Scientist: The target is a DUF493 domain-containing protein from Anaerobiospirillum, possibly just one domain of it, and the binder is an 85-residue minibinder.

Target sequence: MPLQYKFNEVLDFPCDQHLRIIVLTEDSQPQRLIDNINELMPESTDVDSIIDSKLSANGKYTSYNLRVRFQSAEQMEMLYRELPKQDFVKHLL

Starting design: MSEEEKIEELKDLIKTVIEMEGPRTSMSVPVVYKNDEILDRAIERLGEEIKKKSGKKALKARKVEFPMESGEPPLILVEFSVEEV

This is the structural model for those sequences.
């Protein structure tokens, strides 16, 4: 099936998802990322929910695998729309 | 940023995602790149670079739009694969 689904058609909420989030390494303090997510979605994640991190081959980017709790499809849509507006956040998987 | 700078930045980011996550991956594309030409140019340049360096690999891309309920522009997700040809 195509990936053109709305989130609420494929997921039951609330749910936990593992996101891979790519940030600039120079701004890669994990608490900053956590704080930005929780500003949008209070109590959705924390530093202990970081499962792993990876550094890109040239060192420019850091990738975090992070467990995040979503209360609704609207929260997921908002996170994907709003979080990349932060200059240090480059990509969400 | 100039259009040229946007194309190069997006190319470098896609390249980095593929390097970090593997030859089959996907990424969301920021809404600021609503003009598909910037995205298409970045993909084209990266594909040329991959083919030039490997001699036998090609970059393939498939765009998927997720409609938004709030009336905001759709979220664009692009699936990438690097395949031998």
């Amino acid at each position: 099936m195509p990936l053109q689904y709305k989130f609420n058609e494929v997921l039951d909420f609330p749910c936990d998802q593992h996101l891979r989030i790519i940030v600039l390494t120079e701004d890669s303090q994990p608490q900053r990322l956590i704080d930005n997510i929780n500003e949008l979605m209070p109590e959705s994640t924390d530093v202990d929910s970081i499962i792993d991190s990876k550094l890109s081959a040239n060192g420019k980017y850091t990738s975090y695998n992070l467990r995040v709790r979503f209360q609704s499809a609207e929260q997921m849509e908002m996170l994907y729309r709003e979080l990349p507006k932060q200059d240090f956040v480059k990509h969400l998987l | 940023m100039s259009e040229e700078e946007k194309i190069e930045e997006l190319k470098d980011l896609i390249k980095t995602v593929i390097e970090m996550e593997g030859p089959r991956t996907s990424m969301s594309v920021p809404v600021v790149y609503k003009n598909d030409e910037i995205l298409d140019r970045a993909i084209e340049r990266l594909g040329e670079e991959i083919k030039k360096k490997s001699g036998k690999k090609a970059l393939k891309a498939r765009k998927v739009e997720f409609p938004m309920e709030s009336g905001e522009p759709p979220l664009i997700l692009v699936e990438f694969s690097v395949e031998e040809v």

How does the starting design sit on the target?

Colleague: It has no reliable placement. All the complexes we discuss are computer models, so the binding outcomes are predictions, not measurements. Each variant is compared with the parent sequence, meaning the best design so far.

Scientist: What does Leu75Trp do, in the binder's third strand?

Colleague: Leu75 has no contacts we can assign, and predicted affinity stays about the same. The binder remains unplaced with the larger tryptophan, so the parent sequence stands.

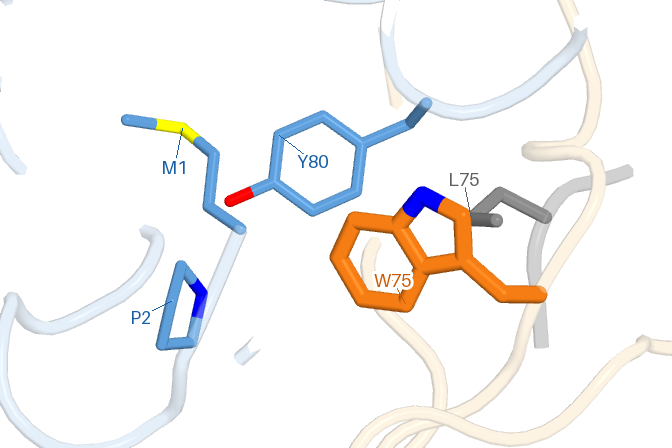
Leu75Trp near target Met1, Pro2 and Tyr80, with the old side chain gray, the new one orange and target residues blue. These views use one predicted model apiece and draw its polar contacts as dashes; the description keeps to bonds found in a majority of the models.

Scientist: And Met20Phe/Glu21Tyr, in the first helix?

Colleague: Neither old residue has a dependable partner. Computed binding goes up sharply, and both replacements are carried forward. Phe20 lies against target Ile22, Lys54, Leu55, Ser56, Tyr61, Thr62 and Ser63, with a backbone hydrogen bond to Lys54. Tyr21 rests on target Arg20, Ile22 and Ser63, and hydrogen-bonds to that serine. Two broad, rigid rings probably anchor the helix on the target's strands, though their shares can't be separated.

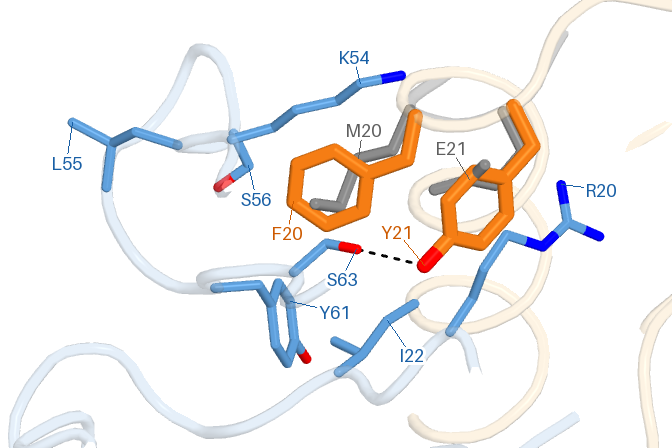
Met20Phe/Glu21Tyr with target Arg20, Ile22, Lys54, Tyr61 and Ser63.

Scientist: What about Glu9Lys/Phe20Asn/Tyr21Ala?

Colleague: Glu9 grazes target Lys90, in the same helix as those two rings. Predicted affinity decreases steeply, and the binder loses its defined position. Small side chains probably can't cover the surface the rings did, and Lys9 may also repel the target's lysine.

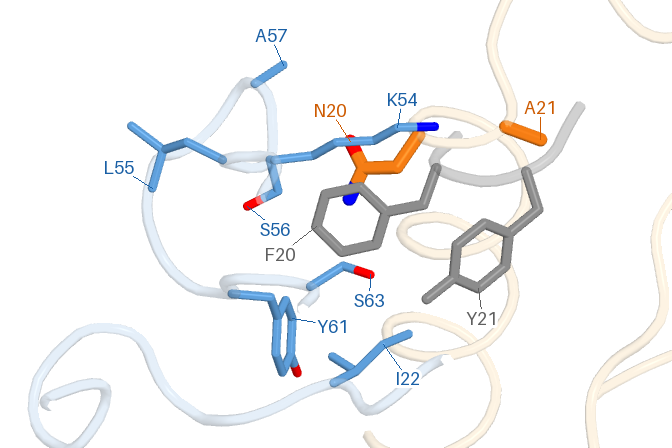
Phe20Asn/Tyr21Ala laid onto the earlier design's pose, near target Ile22, Lys54, Tyr61 and Ser63.

Scientist: Ser26Thr alters the first strand, where the serine only brushes target Leu93. How does it fare?

Colleague: It is expected to enhance affinity, and it joins the parent sequence. Thr26 nestles against Leu93, as binder Leu77 now does too. Threonine adds a methyl group and favors strands, both plausible advantages beside a hydrophobic target residue.

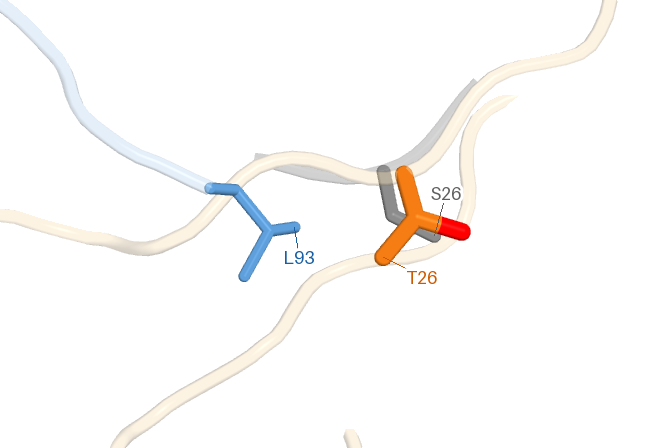
Ser26Thr beside target Leu93.

Scientist: What happens with Phe20Tyr/Met27Gln/Phe66Val?

Colleague: Phe20 fills its site around target Ile22 and Tyr61, Met27 touches target His91, and Phe66, in the second strand, meets target Lys6 and Phe7. Computed binding drops a long way, leaving no trustworthy pose. Three nonpolar contacts become more polar or smaller at once, and any could be responsible.

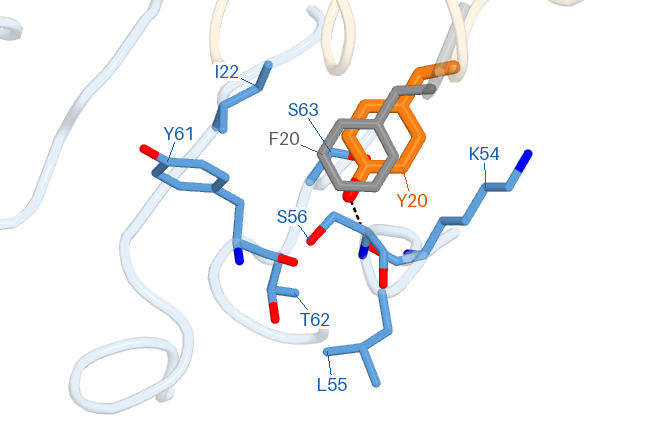
Phe20Tyr with target Ile22, Lys54, Leu55, Tyr61 and Ser63.

Scientist: And Leu13Gln/Val17Ala/Glu69Ser?

Colleague: In the first helix, Leu13 leans on target Lys90 and Val17 on target His91. Glu69, in a loop, touches target Glu77 and hydrogen-bonds to it through the backbone, but sits near the like charges of Glu77 and Glu74. Predicted affinity decreases greatly. Gln13 still reaches Lys90 and Ser69 keeps the backbone bond, but Ala17 only skims target Ile22. Binder Ser28 and Leu77 leave target Leu93, while Tyr21 gains it. A less hydrophobic helix face may be the cost.

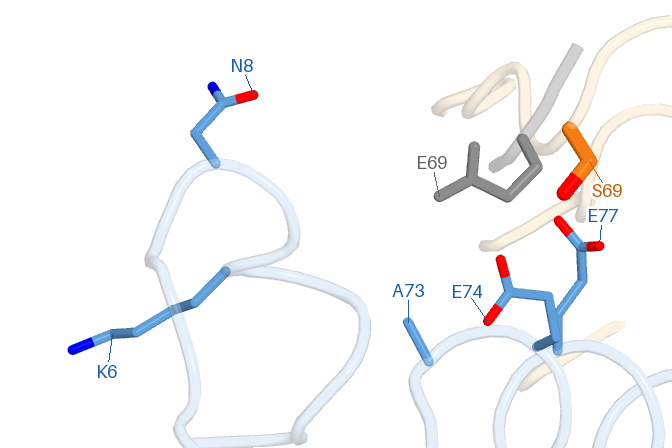
Glu69Ser near target Lys6, Asn8, Glu74 and Glu77.

Scientist: How about Asp12Asn/Glu19Asp/Glu69Arg?

Colleague: On the first helix, Asp12 forms a salt bridge with target Lys60 and a hydrogen bond to Tyr61. Glu19 lies on target Ser56 and Ala57, bonding to the latter's backbone, and Glu69 faces the acidic patch. The variant is expected to reduce affinity severely, and no clear pose survives. Arginine might seem suited to that patch, but neutralizing Asp12 and shortening Glu19 could outweigh any benefit.

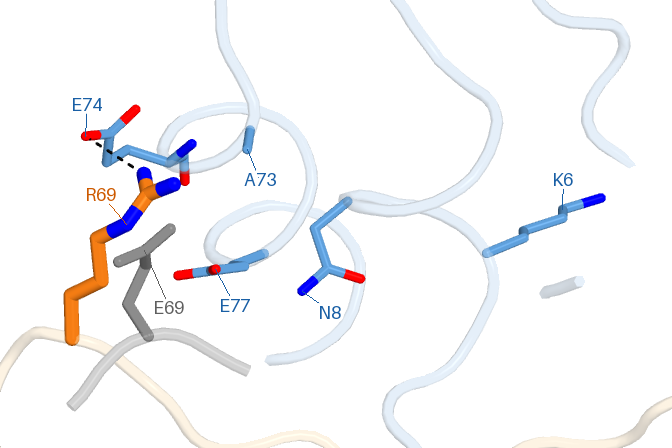
Glu69Arg near target Lys6, Asn8, Glu74 and Glu77.

Scientist: What comes of Asp12Glu/Tyr21Phe?

Colleague: Asp12 pairs with target Lys60, and Tyr21 hydrogen-bonds to target Ser63. Computed binding falls sharply, and the binder can't be placed with confidence. Charge and ring are both preserved, which suggests that the acid's length, the tyrosine's hydroxyl or both matter.

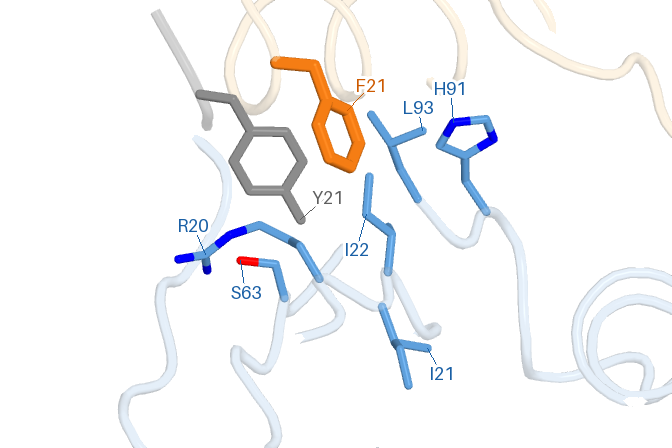
Tyr21Phe among target Arg20, Ile22, Ser63 and Leu93.

Scientist: And with Val17Leu/Thr25Ile/Phe66Arg?

Colleague: Val17 contacts target His91, Thr25 in the first strand grazes target Arg20, and Phe66 covers target Lys6 and Phe7. There is a large decrease in predicted affinity. Leu17 reaches target Ile22, His91 and Leu93, Ile25 has no lasting partner, and Arg66 keeps only Phe7. Binder Thr26 and Ser28 leave Leu93, and Ser28 loses its hydrogen bond to the backbone of target Leu92. The bulkier helix residue may displace the strand, so reaching more target residues need not help.

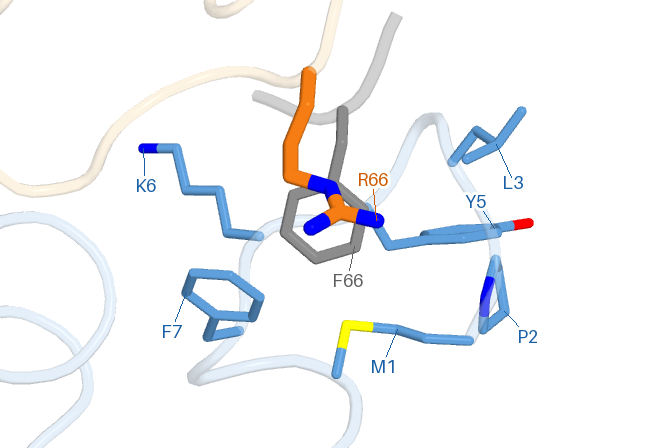
Phe66Arg near target Leu3, Tyr5, Lys6 and Phe7.

Scientist: What does Asp12Glu/Phe20Leu/Pro67Leu give?

Colleague: Asp12 holds target Lys60, Phe20 occupies its broad site, and the loop residue Pro67 rests along target Gln4, Tyr5 and Lys6. Computed binding goes down heavily. Glu12 has no steady contact, and Leu20 retains just the backbone bond to target Lys54. Leu67 gains a backbone hydrogen bond with target Tyr5, and binder Val64 and Glu65 also meet the target's N-terminus. These gains apparently can't repay the lost ring packing and salt bridge.

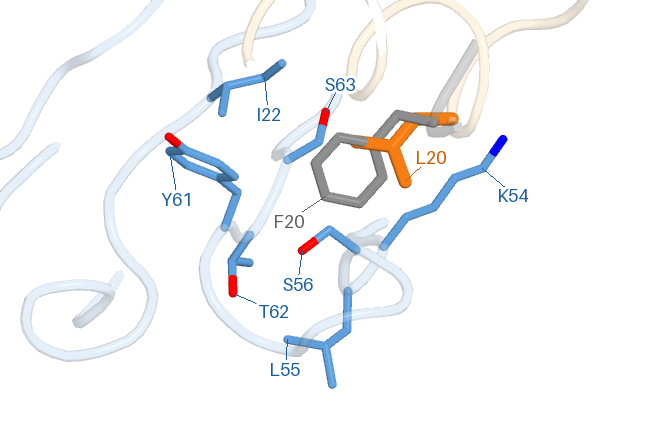
Phe20Leu with target Ile22, Lys54, Leu55, Tyr61 and Ser63.

Scientist: What about Thr25Leu/Glu69Gln/Glu72Ile?

Colleague: Thr25 is just within reach of target Arg20, Glu69 adjoins target Glu77, and Glu72, in the same loop, makes a salt bridge with target Arg81. Predicted affinity decreases by a wide margin. Gln69 keeps its contacts without the repulsion, but Leu25 finds no partner and Ile72 hardly meets Glu77 or Arg81. Binder Thr26 and Ser28 again lose their hold on the target's last strand. That slippage and the missing salt bridge are both plausible causes.

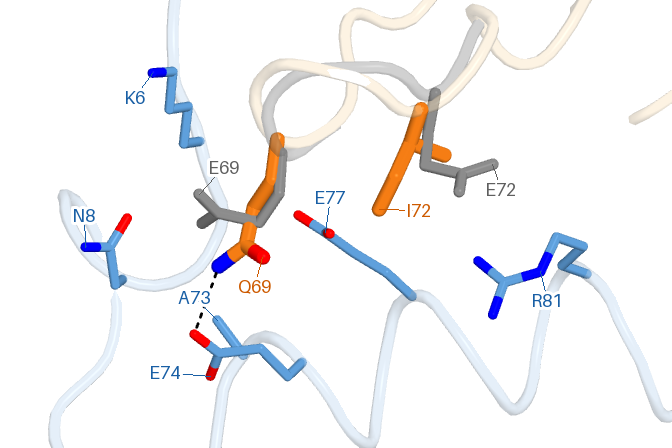
Glu69Gln/Glu72Ile near target Glu74, Glu77 and Arg81.

Scientist: How does Val31Pro/Glu69Ser compare?

Colleague: Val31, in a loop, has no regular target contact, and Glu69 sits by target Glu74 and Glu77. Computed binding is essentially unchanged, so the parent sequence stays. Pro31 brushes target Pro84 and Ser69 adds a hydrogen bond to Glu77, while binder Pro67 loses target Tyr5. Serine seems tolerated, which points toward the helix replacements in Leu13Gln/Val17Ala/Glu69Ser.

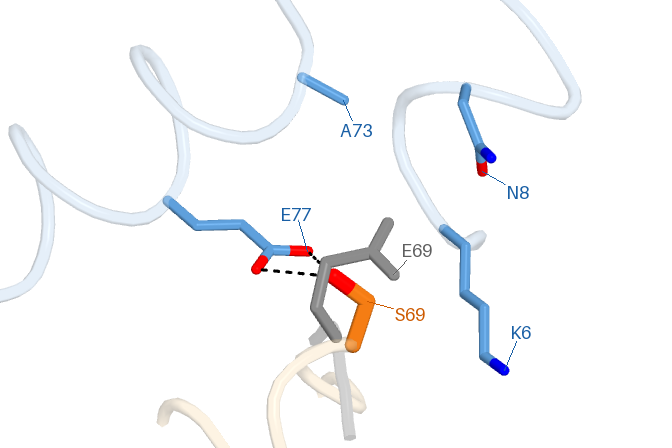
Glu69Ser with target Lys6, Asn8, Ala73 and Glu77.

Scientist: And Tyr21Glu/Phe66Leu/Pro67Glu?

Colleague: Tyr21 lies across target Arg20, Ile22 and Ser63, while Phe66 and Pro67 line the target's N-terminal stretch. This is expected to reduce affinity greatly. Glu21 forms a salt bridge with Arg20 and touches target Leu93, but Leu66 and Glu67 only skim the target, and binder Thr26 and Ser28 leave Leu93. One new charge pair probably can't replace so much packing.

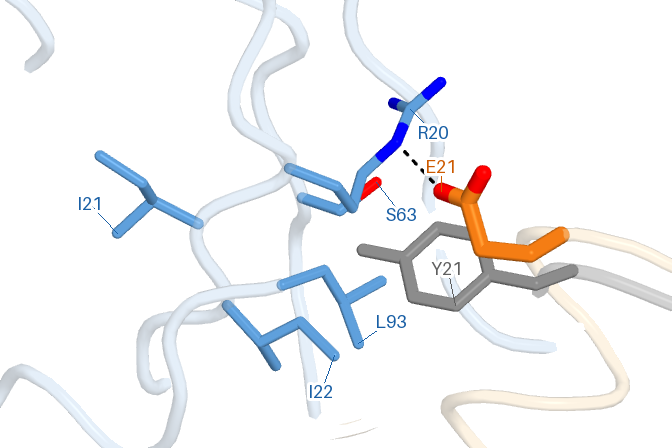
Tyr21Glu near target Arg20, Ile22, Ser63 and Leu93.

Scientist: What happens with Val31Pro/Glu69Ser/Phe80Leu?

Colleague: Glu69 borders target Glu77, while neither Val31 nor Phe80, in the third strand, has a steady target contact. Predicted affinity increases, and all three enter the parent sequence. Pro31 and Ser69 behave as before, and binder Thr25 gains a hydrogen bond to target Arg20. Since the pair alone makes little difference, Phe80Leu appears to tip the balance in this background. Leu80 stays off the target, so its contacts don't explain why.

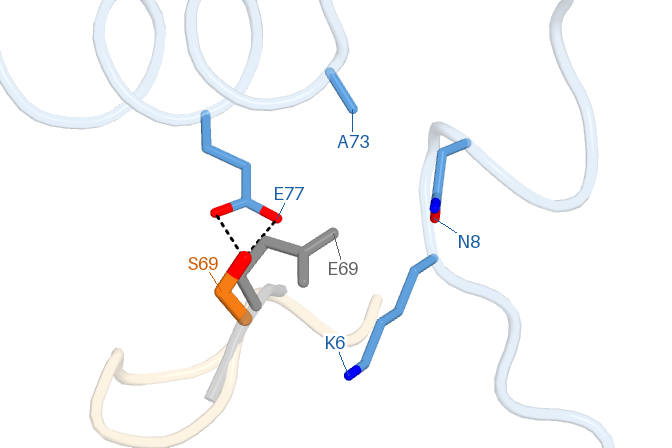
Glu69Ser beside target Lys6, Asn8, Ala73 and Glu77.

Scientist: What about Ile14Ala/Leu39Ile/Leu77Phe?

Colleague: Ile14 and Leu39, in the first and second helices, have no stable target contacts. Leu77, in the third strand, touches target Leu93. Computed binding goes up, and this becomes the parent sequence. Phe77 stays on Leu93, while Ala14 and Ile39 remain off the interface. Binder Leu13 gains target Tyr61, Pro30 gains target Lys90, and Ser28 hydrogen-bonds to target His91, though Thr25 loses its bond to Arg20 and Met27 leaves His91. The binder may seat differently after repacking, but no single replacement can be credited.

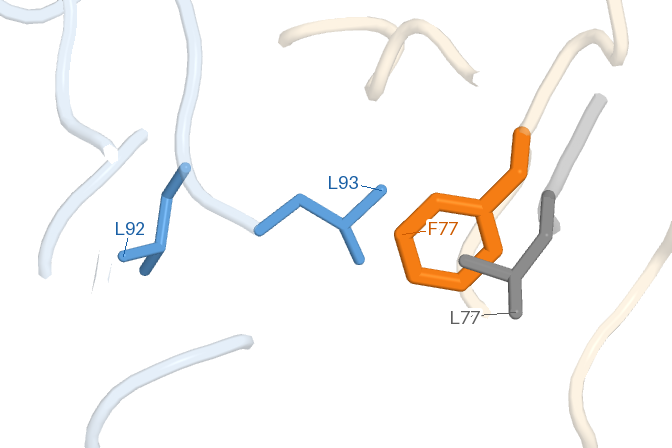
Leu77Phe beside target Leu92 and Leu93.

Scientist: What does Phe20Tyr do by itself?

Colleague: Phe20 is still cradled by target Ile22, Lys54 to Ser56, and Tyr61 to Ser63. Predicted affinity decreases. Tyr20 hydrogen-bonds to the backbone of target Lys54, Ser56, Tyr61 and Ser63, yet no longer packs against Tyr61 or Thr62. Burying a hydroxyl means stripping away its water, and the new bonds probably don't cover that cost plus the lost packing.

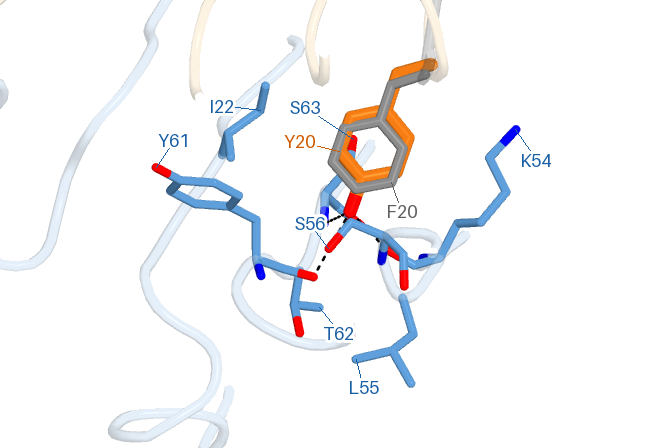
Phe20Tyr among target Ile22, Lys54, Ser56, Tyr61 and Ser63.

Scientist: And Glu9Lys/Asp12Glu/Met68Ile?

Colleague: Glu9 and Asp12 now form salt bridges with target Lys90 and Lys60, respectively, and the loop residue Met68 spans target Leu3, Glu77 and Arg81. Computed binding goes down. Both bridges vanish, and Ile68 reaches only Glu77. A reversed charge, a longer acid and a shorter, branched side chain may each contribute.

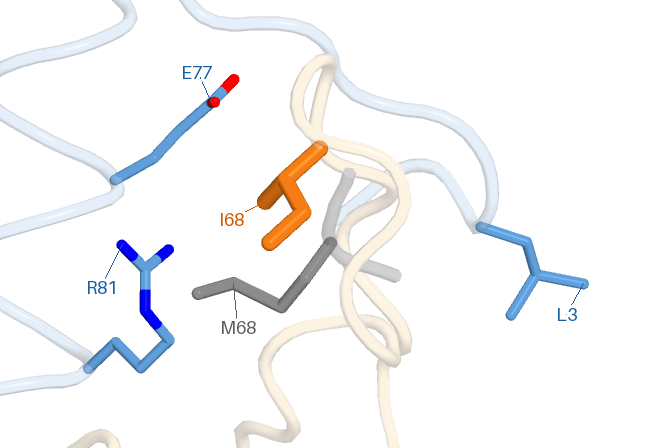
Met68Ile near target Leu3, Glu77 and Arg81.

Scientist: How does Asp12Glu/Leu13Met/Tyr21Phe turn out?

Colleague: Asp12 pairs with target Lys60, Leu13 touches target Tyr61 and Lys90, and Tyr21 bonds to target Ser63. Predicted affinity decreases sharply. Glu12 loses the bridge, Met13 shifts to target His91, and Phe21 packs in the tyrosine's place without its hydrogen bond. Binder Ser28, Pro30 and Pro31 lose contacts too. Precise polar pairing seems important, although neither Glu12 nor Phe21 is ever seen alone.

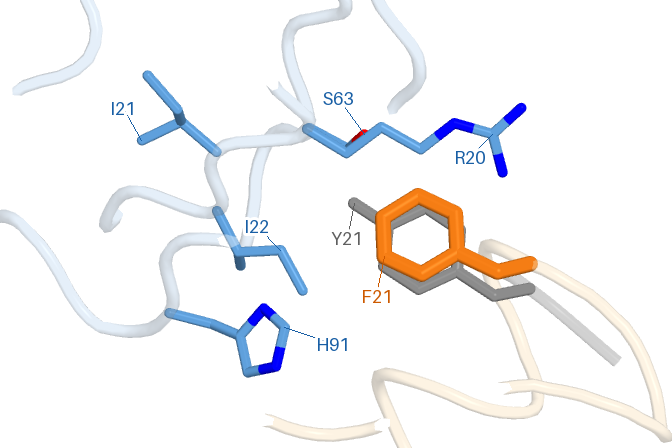
Tyr21Phe with target Arg20, Ile22, Ser63 and His91.

Scientist: Which design comes out best overall?

Colleague: The one carrying Ile14Ala/Met20Phe/Glu21Tyr/Ser26Thr/Val31Pro/Leu39Ile/Glu69Ser/Leu77Phe/Phe80Leu. Its predicted affinity is far above the starting design's, and its modeled interface is well defined.

Final design: MSEEEKIEELKDLAKTVIEFYGPRTTMSVPPVYKNDEIIDRAIERLGEEIKKKSGKKALKARKVEFPMSSGEPPLIFVELSVEEV

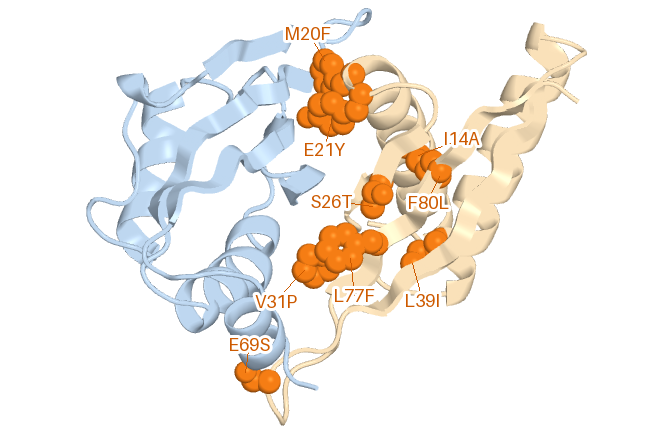
The whole final complex, with the target pale blue, the binder pale orange and side chains that differ from the start as orange spheres.

Scientist: So what does this target want from a binder?

Colleague: The predictions favor two aromatic anchors on the first helix: phenylalanine at 20, against target Ile22 and Tyr61, and tyrosine at 21, bonding to target Ser63. Along that helix, they favor Glu9 and Asp12 opposite target Lys90 and Lys60, Glu19 by target Ala57, and the nonpolar Leu13 and Val17, though that evidence comes from combined replacements.

The target's last strand suits binder Thr26 and Phe77 packed on Leu93, with Ser28 hydrogen-bonding to His91 and Leu92. Binder Phe66, Pro67 and Met68 cover the target's N-terminus, while a small polar Ser69 and an acidic Glu72 face target Glu77 and Arg81.

The predictions argue against a hydroxyl or a smaller side chain at binder position 20. More tentatively, they disfavor losing the tyrosine at 21, lengthening or neutralizing Asp12, placing lysine at 9, and giving up established packing for a new polar contact.